# Antibody variants against Drosophila mRpL10

The antibody Fv covered a largely polar surface on mRpL10, the large ribosomal subunit protein uL10m of Drosophila melanogaster. A helix bearing charged and aromatic side chains ran through the patch, bordered by strand residues and acidic loops. All structures and binding effects described here were computed, and however plausible they seem, none was measured.

Target sequence: RGKINIQRPKAPHYERARVVAVTQPKYPELPKAKSCFKTRAERTQQQQENPYNEIIAREVRNWLDHSRLVAFFHLSSITADDIFRVRVQLHKQNLHLKSYGSKIIEQAVKNTRYEAIVPLFHSNHCIVFSPDPEKTAALLRIVRRVPQMVLLGGIVEETMLSRNQLVAYAQMPGLHAVQAQLVQTLSQAPGHLIQQLQAHQNSFVQVLDVHAKNQMNEETPKST

Starting design: VH: EVQLLESGGVLVQPGGSLRLSCAASGFTFNQYAMTWVRQAPGKGLEWVSSISWSGANTYFADSVKGRFTISRDNSKNTLYLQMNSLKGEDTAVYYCARSRFDSDYGIYMDVWGQGTLVTVSS VL: DIQMTQSPSSLSASVGDSITITCRASQSISSYLNWYQQKPGKAPNLLIYGASSLQSGVPSRFSGSGSGTDFTLTIRTLQPEDFATYYCQQGNEYPRTFGPGTVVDFR

This is the structural model for those sequences.
């Protein structure tokens, strides 16, 4: 067997690695900064509470707090130059391409209605955030030229959408055109009319999604 | 023109309740998180509460947690702060602010209202 | 909670001077530091976000720098309208915390 040094970046096959594994009760974090491990209580907590993961989970929560559009993609092998070009194109449209580990996503959406998205992140993936759901069509147009990014689904206006639903949402120019047309025609109309049209669209999509996830929402503990 | 206009600040007795409103215009309100910041007379700025674009997530300073609630009505482009069990130390000018986030820059408040004065006094 | 401090608490300067205000966080906030200006009787205005990015409409005589825990706001060639109180604020985590402010008075 290749001497994979247990759960590390390409653990090489060393005699030393085998000796260390045998002489230590488990593969402890010996290279861990010794200054960080002073007590047993701190060691025991380390496995459950990685502060770096919480910092990055905060970033994901901040994105969710500021994004009406969230799209999830499976990411096949892609060069750094190609993903950078895609990120720049998306950024021009106020679309923000990010990657986060599945554990961080799970921590970020814990105790939210979005816990159902966690299984999407078992494979290599990326996420696109935007405050503007009208950019969904632009997103899909840009990504269409990038076969390494495969759309899995998204969240629009708090509603989780499947791949097909998100594609259908992006192709509804009637609602977007109606929203723009209403704003022009009603120049002084209160914004609640525009919100009602968006709410009806969101309610229809929500009804489709609620059938899929009623079980998970019902069993999710809320407080604590 | 992007504007935020607070209202509802009045004199209230200790233990009383008050709801502040912040009317937004000139931008798409439901694309932004919103924040309340207060300033006691002659003092610095203190963050009070924030709310996500949808209203699903809310955050509070320890000094107001359990007494204040924050909400928004995206159909009316209005942010609210419900203040209960008011104390003298809640006396301040209350500002609403539009919040933005980018992972390169963090959270910042790029548009502020003029503020509304809440006085809590016997 | 992240404590923010500012130095100096006040200063006096003449038109044309260059001044520097410092802000320190009790723990690392990356580059998530914002600067606001507040004139007497007015609401605060955003000057700088993300430590060094100038908000639209802010004159180029304002600049910010720093990362981690130490940040500076520099105002070059002070103008009469720069008389104000300046606050730093961390945008890294809740609770969002402000520095105590620096009052800039003209001589």
């Amino acid at each position: 067997r290749g001497k994979i040094n247990i759960q590390r970046p390409k653990a090489p096959h060393y005699e030393r690695a085998r000796v260390v594994a045998v002489t230590q009760p488990k593969y402890p974090e010996l290279p861990k900064a010794k200054s960080c491990f002073k007590t047993r209580a701190e060691r025991t907590q380390q496995q459950q509470e990685n502060p770096y993961n919480e910092i990055i989970a905060r970033e994901v929560r901040n994105w969710l707090d500021h994004s009406r559009l969230v799209a999830f993609f499976h990411l096949s092998s892609i060069t750094a130059d190609d993903i950078f070009r895609v990120r720049v194109q998306l950024h021009k449209q106020n679309l923000h391409l990010k990657s986060y580990g599945s554990k961080i996503i799970e921590q970020a959406v814990k105790n939210t209605r979005y816990e159902a998205i966690v299984p999407l992140f078992h494979s290599n993936h990326c996420i696109v955030f935007s405050p503007d759901p009208e950019k969904t069509a632009a997103l899909l147009r840009i990504v269409r030229r990038v076969p390494q990014m495969v759309l899995l689904g998204g969240i629009v206006e708090e509603t989780m959408l499947s791949r097909n639903q998100l594609v259908a949402y992006a192709q509804m120019p009637g609602l977007h055109a109606v929203q723009a047309q209403l704003v022009q025609t009603l120049s002084q109309a209160p914004g609640h009319l525009i919100q009602q049209l968006q709410a009806h669209q969101n309610s229809f999509v929500q009804v489709l999604d609620v059938h899929a996830k009623n079980q998970m929402n019902e069993e999710t503990p809320k407080s604590t | 023109e992007v504007q935020l206009l607070e209202s509802g600040g009045v004199l209230v007795q200790p233990g009383g309740s008050l709801r502040l409103s912040c009317a937004a215009s000139g931008f798409t309100f439901n694309q932004y998180a919103m924040t309340w910041v207060r300033q006691a007379p002659g003092k610095g700025l203190e963050w009070v509460s924030s709310i996500s674009w949808s209203g699903a997530n809310t955050y509070f300073a320890d000094s107001v947690k359990g007494r204040f609630t924050i909400s928004r009505d995206n159909s009316k482009n209005t942010l609210y702060l419900q203040m209960n069990s008011l104390k003298g130390e809640d006396t301040a000018v209350y500002y609403c602010a539009r919040s933005r986030f980018d992972s390169d820059y963090g959270i910042y408040m790029d548009v502020w209202g003029q503020g509304t004065l809440v006085t809590v006094s016997s | 909670d992240i404590q923010m401090t500012q130095s100096p608490s006040s200063l006096s300067a003449s038109v044309g001077d260059s001044i520097t205000i410092t802000c320190r966080a009790s723990q690392s906030i990356s580059s998530y530091l914002n600067w606001y200006q507040q004139k007497p009787g007015k609401a605060p205005n955003l000057l700088i976000y993300g430590a060094s990015s100038l908000q639209s409409g802010v004159p180029s005589r304002f600049s910010g720098s720093g990362s981690g825990t130490d940040f500076t706001l520099t105002i070059r060639t002070l103008q009469p309208e720069d008389f104000a109180t300046y606050y730093c604020q961390q945008g890294n985590e809740y609770p969002r915390t402000f520095g105590p402010g620096t009052v800039v008075d003209f001589r």

Binder residues carry the label VH or VL, and unlabelled residues belong to the target. Numbering is sequential along each chain and follows no antibody scheme.

## Design 1: VH S52N and Y59H

Both changes fell in CDR-H2, where VH Ser52 rested against Asp65 of the target helix and VH Tyr59 both touched and hydrogen-bonded to it. Carrying S52N and Y59H, the binder was predicted to interact far more weakly than the starting design.

No reliable pose emerged, so the new contacts were unknown. A longer side chain at VH 52 and a shorter one at VH 59 may have spoiled the fit around Asp65, but their effects could not be separated. Neither was kept.

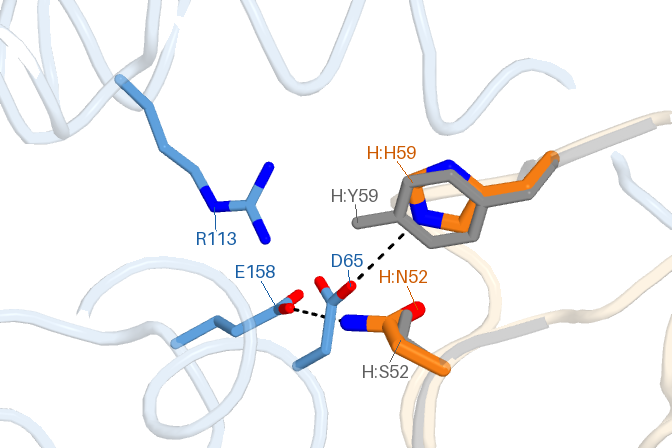
VH S52N and Y59H, with old side chains in gray, new ones in orange, and target Asp65, Arg113 and Glu158 in blue. Here and below, any dashes link polar atoms that lie close in one sampled model; the discussion ignores those that don't recur across predictions.

## Design 2: VH Q31F

Phenylalanine replaced VH Gln31 of CDR-H1, which lay against Arg68, Pro131 and Asp132. The computed outcome of Q31F was a greatly destabilized complex.

The binder could not be placed with confidence. A bulky ring unable to make ordinary hydrogen bonds probably suited this charged spot poorly. The starting design remained the best so far.

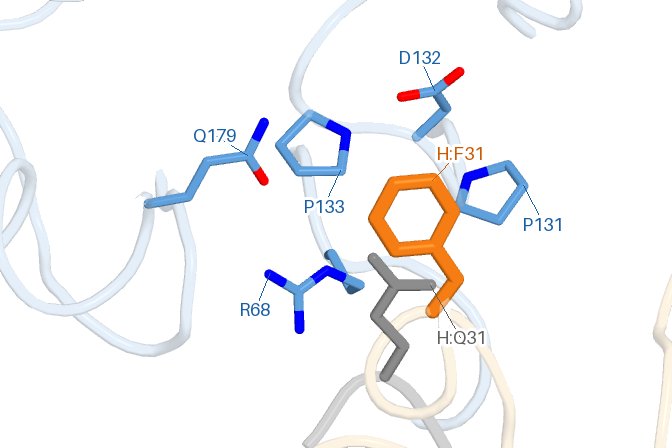
VH Q31F with target Arg68, Pro131, Asp132 and Pro133.

## Design 3: VH A33T and S52N

This design changed VH Ala33, which touched His66 from CDR-H1, together with VH Ser52 beside Asp65. Next to the best design so far, the A33T and S52N variant was predicted to bind far worse.

Its position on the target was uncertain. Both changes added bulk against adjacent helix residues, so crowding was a possible cause, although neither was tested alone. Both were dropped.

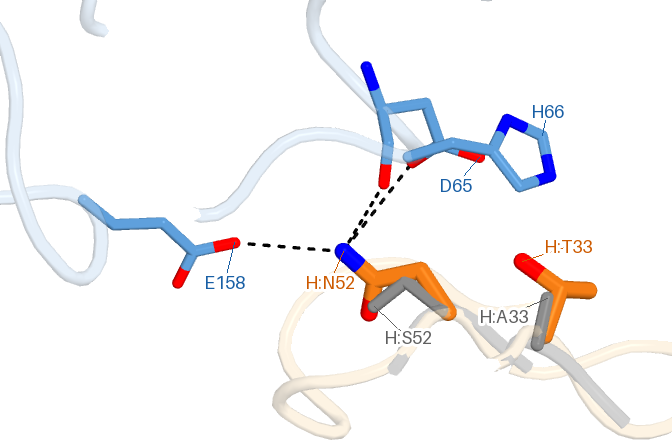
VH A33T and S52N with target Asp65, His66 and Glu158.

## Design 4: VH A33G and S52N

Here VH Ala33 lost the methyl group facing His66, while VH Ser52, next to Asp65, again became asparagine. With A33G and S52N made, binding was expected to be far poorer than for the starting design.

No dependable contacts could be read, and the pair was discarded. Every design containing VH S52N had fared badly, which cast suspicion on asparagine there. The accompanying changes could also have been harmful, with glycine removing a contact surface and loosening the backbone.

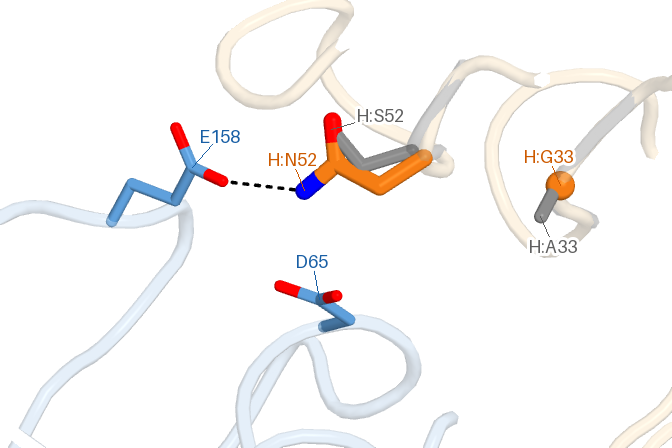
VH A33G and S52N with target Asp65 and Glu158.

## Design 5: VH Q31N

This change kept the amide of VH Gln31, which touched Arg68, Pro131 and Asp132, but shortened the side chain by a methylene. In silico, Q31N raised affinity above that of the starting design.

VH Asn31 retained those neighbours and added a hydrogen bond to Arg68. The binder shifted, and VH Asn30 gave up its own hydrogen bond to that arginine. The gain therefore probably reflected a better placed amide, in a spot that had not tolerated phenylalanine. This became the best design so far.

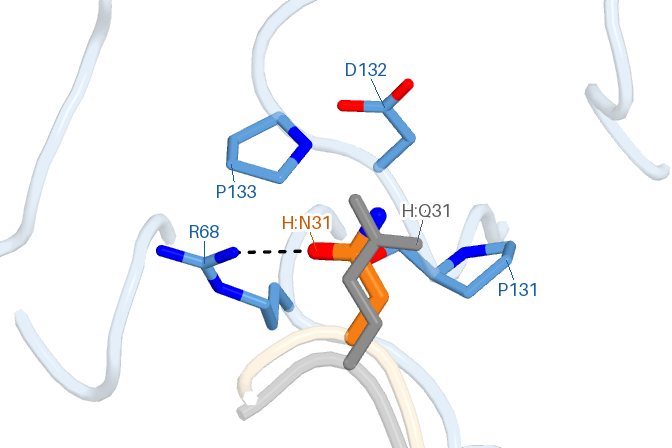
VH Q31N with target Arg68, Pro131, Asp132 and Pro133.

## Design 6: VH F101M

Methionine replaced VH Phe101 of CDR-H3, whose ring lay across Glu59, Asn62, Trp63 and His66. When the binder was modified through F101M, its predicted affinity fell far below that of design 5.

The model gave no trustworthy arrangement of the complex. Methionine is hydrophobic but flexible, and it presumably could not supply the broad, rigid face that phenylalanine presented to the helix. The change was not retained.

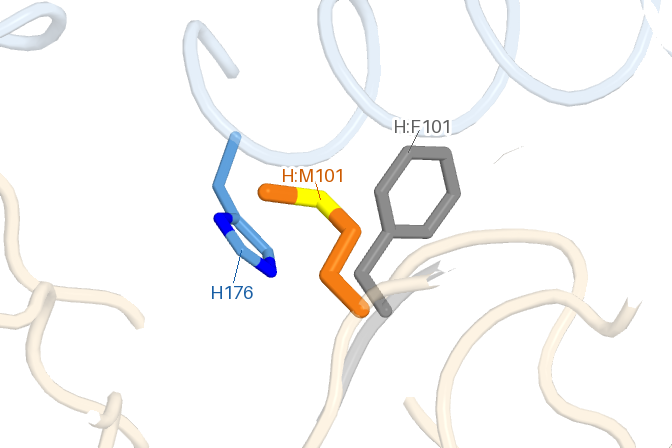
VH F101M with target His176.

## Design 7: VH A56T, VH F101S and VL E93W

Before these changes, VH Ala56 grazed Glu158, VH Phe101 covered the helix around Trp63, and VL Glu93 of CDR-L3 formed a salt bridge with Arg58. Carrying all three, the binder formed a much weaker modelled interaction than the best design so far.

Its binding position was unresolved. Losing the aromatic ring was a plausible cause, given design 6, but removal of the charge pair or the added threonine could have contributed. Design 5 stayed in place.

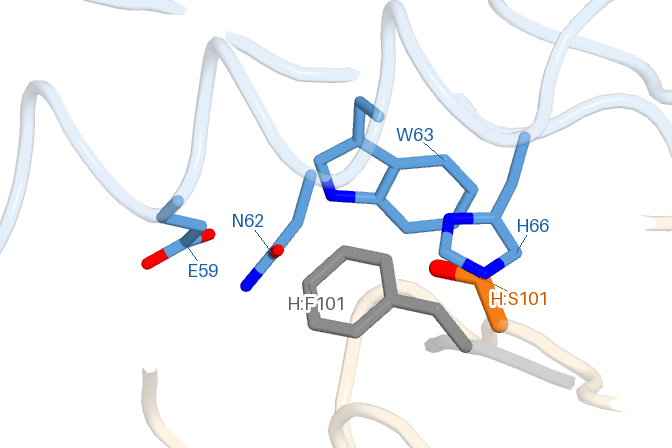
VH F101S with target Glu59, Asn62, Trp63 and His66.

## Design 8: VH T28W, A33S and W53Q

VH Thr28 only brushed Arg68, and VH Ala33 touched His66. In the starting complex, VH Trp53 of CDR-H2 lay against Asp65 through Arg68 as well as Glu157 and Glu158, with hydrogen bonds to the backbones of Leu64, Asp65 and Ser67. The predicted outcome of T28W, A33S and W53Q was a sharply less stable complex.

The new contacts could not be established. Glutamine seemed unlikely to fill the space left by so extensively engaged a tryptophan, though the other changes could not be cleared. None was carried forward.

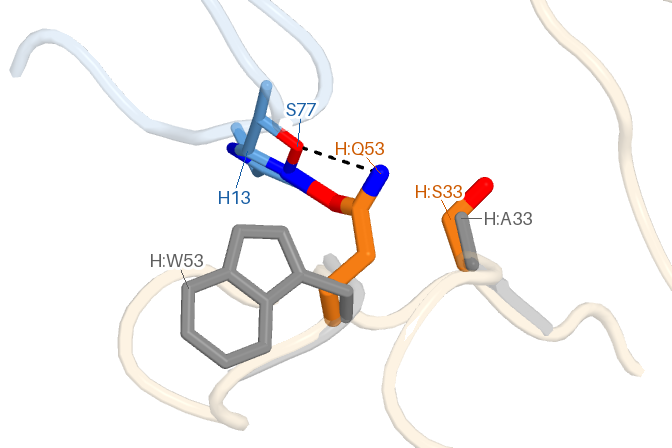
VH W53Q and A33S with target His13 and Ser77.

## Design 9: VH A56S, VH I107L and VL N92W

VH Ala56 scarcely reached Glu158, VH Ile107 of CDR-H3 rested on Asn62 and His66, and VL Asn92 made marginal contact with Arg58. Next to design 5, the variant with all three changes was predicted to bind better.

In a shifted pose, VH Ser56 hydrogen-bonded to Glu158, and VL Trp92 lay against Ile55 and Arg58. VH Leu107 kept contact with Asn62 but not His66. A hydroxyl suits a carboxylate, and an indole can cover both an aliphatic side chain and an arginine, so either might have helped, but no change was isolated. All three were carried forward.

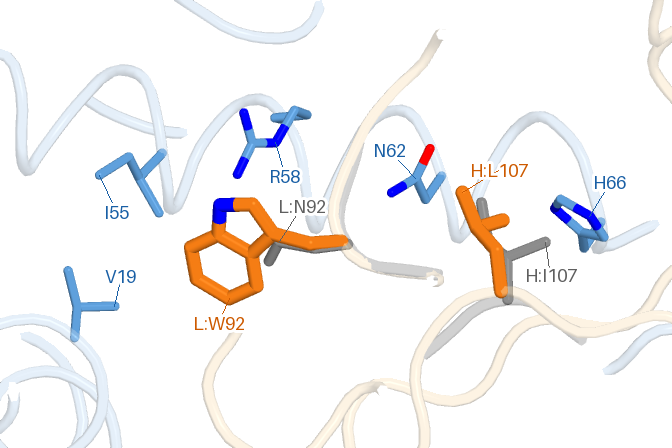
VH I107L and VL N92W with target Ile55, Arg58, Asn62 and His66.

## Design 10: VH S56A, VH R100H and VL W92N

VH Ser56, bonded to Glu158, and VL Trp92, against Ile55 and Arg58, returned to their starting identities. Histidine also replaced VH Arg100, which lightly touched His66. With these changes made, binding was expected to be far poorer than for design 9.

No pose was credible enough to interpret. The reversions removed the hydroxyl and the ring behind the recently added contacts, which may explain the loss, but VH R100H confounded the comparison. Design 9 remained the best so far.

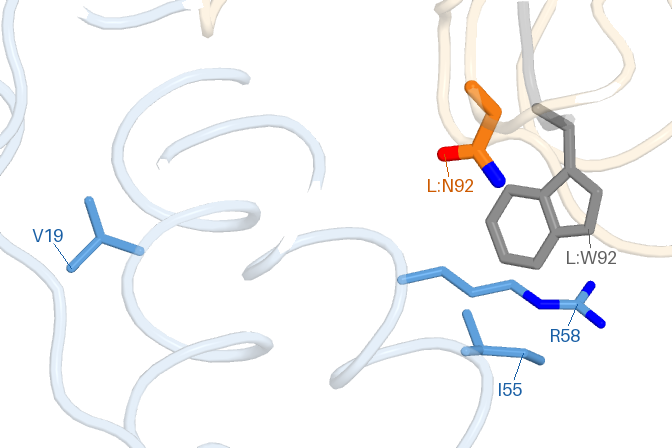
VL W92N with target Val19, Ile55 and Arg58.

## Design 11: VH N57T

Threonine replaced VH Asn57 of CDR-H2, a hydrogen-bond partner of Asp65. In silico, N57T lowered affinity by a large margin.

VH Thr57 hardly reached Asp65, the binder moved, and VL Trp92 lost its packing against Arg58. Backbone hydrogen bonds appeared from VH Phe27 and VH Thr28 to Thr224, and VH Thr28 touched Ser223, but these evidently did not compensate. Threonine was probably too short to preserve the bond to Asp65, and it was not kept.

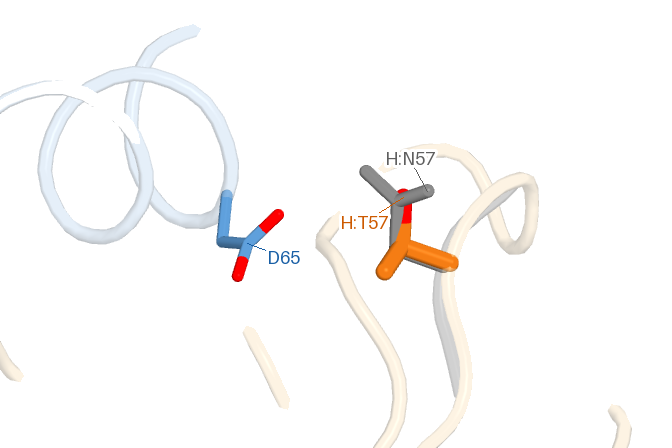
VH N57T with target Asp65.

## Design 12: VH S99T

This change added a methyl group to VH Ser99 of CDR-H3, which only skimmed His66. Modified through S99T, the binder fell steeply in predicted affinity relative to design 9.

With the placement uncertain, contacts could not explain the result. Branching close to the backbone may have disturbed the base of the loop. The change was set aside.

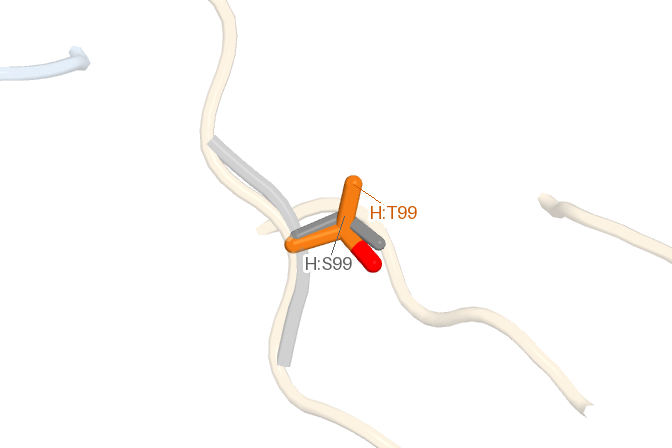
VH S99T, with no target residue near enough to be drawn.

## Design 13: VH S99D

The same VH Ser99, at the edge of His66, became aspartate. Carrying S99D, the binder formed a stronger predicted interaction than the best design so far.

VH Asp99 settled against His66, and VH Leu107 now reached that histidine too. VH Trp53 lost its hydrogen bond to the Leu64 backbone and its packing against Asp65. Aspartate extends further than serine without threonine's branch near the backbone, which may explain their different outcomes. Its charge might also suit histidine, although no salt bridge was seen. The change was carried forward.

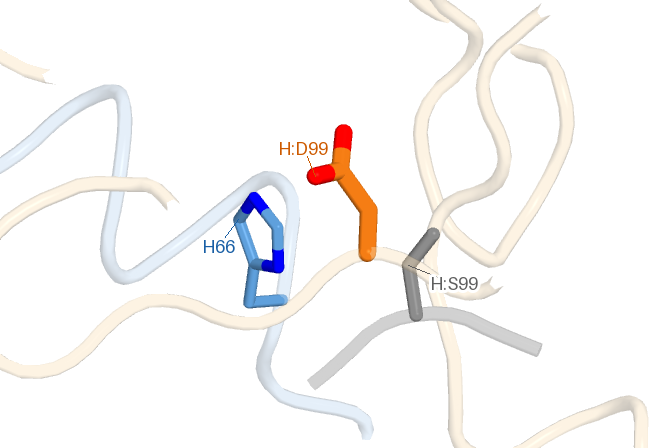
VH S99D with target His66.

## Design 14: VH N31E

Glutamate replaced VH Asn31, which hydrogen-bonded to Arg68 and lay against it, Pro131 and Asp132. The computed outcome of N31E was a less stable complex than that of design 13.

VH Glu31 still touched Pro131 and Asp132 but lost Arg68, and its negative charge sat close to that of Asp132. VH Asn30 recovered its hydrogen bond to Arg68, and VH Trp53 regained its bond to Leu64 and its packing on Asp65. Repulsion and the lost arginine contact probably outweighed these gains, and the change was dropped.

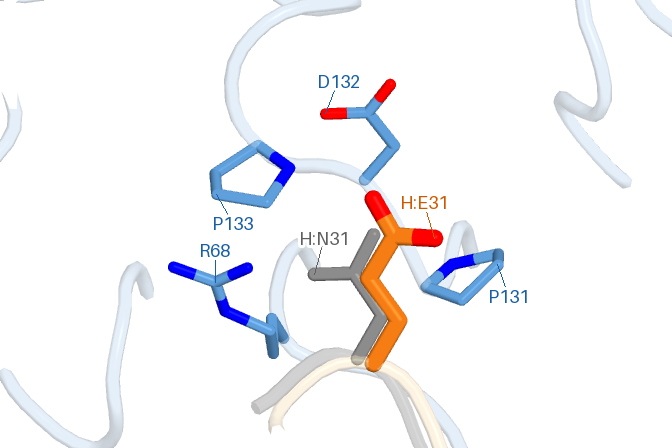
VH N31E with target Arg68, Pro131, Asp132 and Pro133.

## The final design

Design 13 was the best overall, with a confidently modelled interface and predicted binding far better than at the start. It carried VH Q31N, A56S, S99D and I107L, together with VL N92W.

Final sequence: VH: EVQLLESGGVLVQPGGSLRLSCAASGFTFNNYAMTWVRQAPGKGLEWVSSISWSGSNTYFADSVKGRFTISRDNSKNTLYLQMNSLKGEDTAVYYCARDRFDSDYGLYMDVWGQGTLVTVSS VL: DIQMTQSPSSLSASVGDSITITCRASQSISSYLNWYQQKPGKAPNLLIYGASSLQSGVPSRFSGSGSGTDFTLTIRTLQPEDFATYYCQQGWEYPRTFGPGTVVDFR

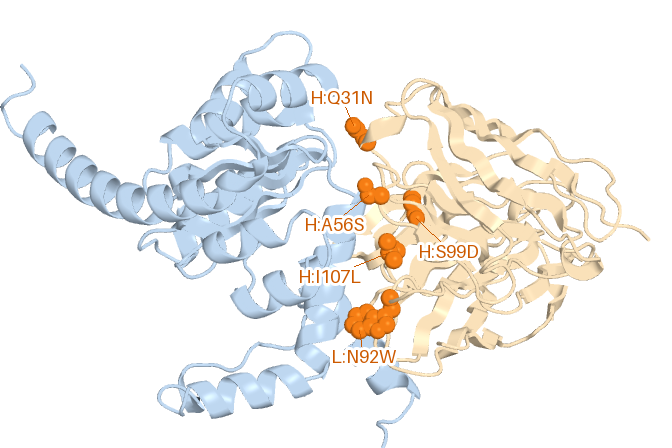
The whole final complex, with the target in pale blue, the binder in pale orange, and side chains that differ from the start as orange spheres.

## What this target wants from a binder

The predictions favored aromatic rings along the helix: VH Phe101 over Glu59, Asn62, Trp63 and His66, and VH Trp53 between the helix end and the loop bearing Glu157 and Glu158. At Arg58, the preferred design combined packing by VL Trp92 with a salt bridge from VL Glu93. Of these four positions, only VH 101 was tested alone.

Around the rings, the predictions favored neutral hydrogen-bonding side chains of suitable reach: VH Asn31 for Arg68, VH Asn57 and VH Tyr59 for Asp65, and VH Ser54 and VH Ser56 for Glu158. His66 was best served by aspartate at VH 99, with an aliphatic side chain alongside at VH 107. Alanine at VH 33 and serine at VH 52 appeared worth keeping, though that evidence came from combined changes.

The predictions disfavored a bulky ring or a negative charge at VH 31, threonine at VH 57 or VH 99, and loss of the ring at VH 101.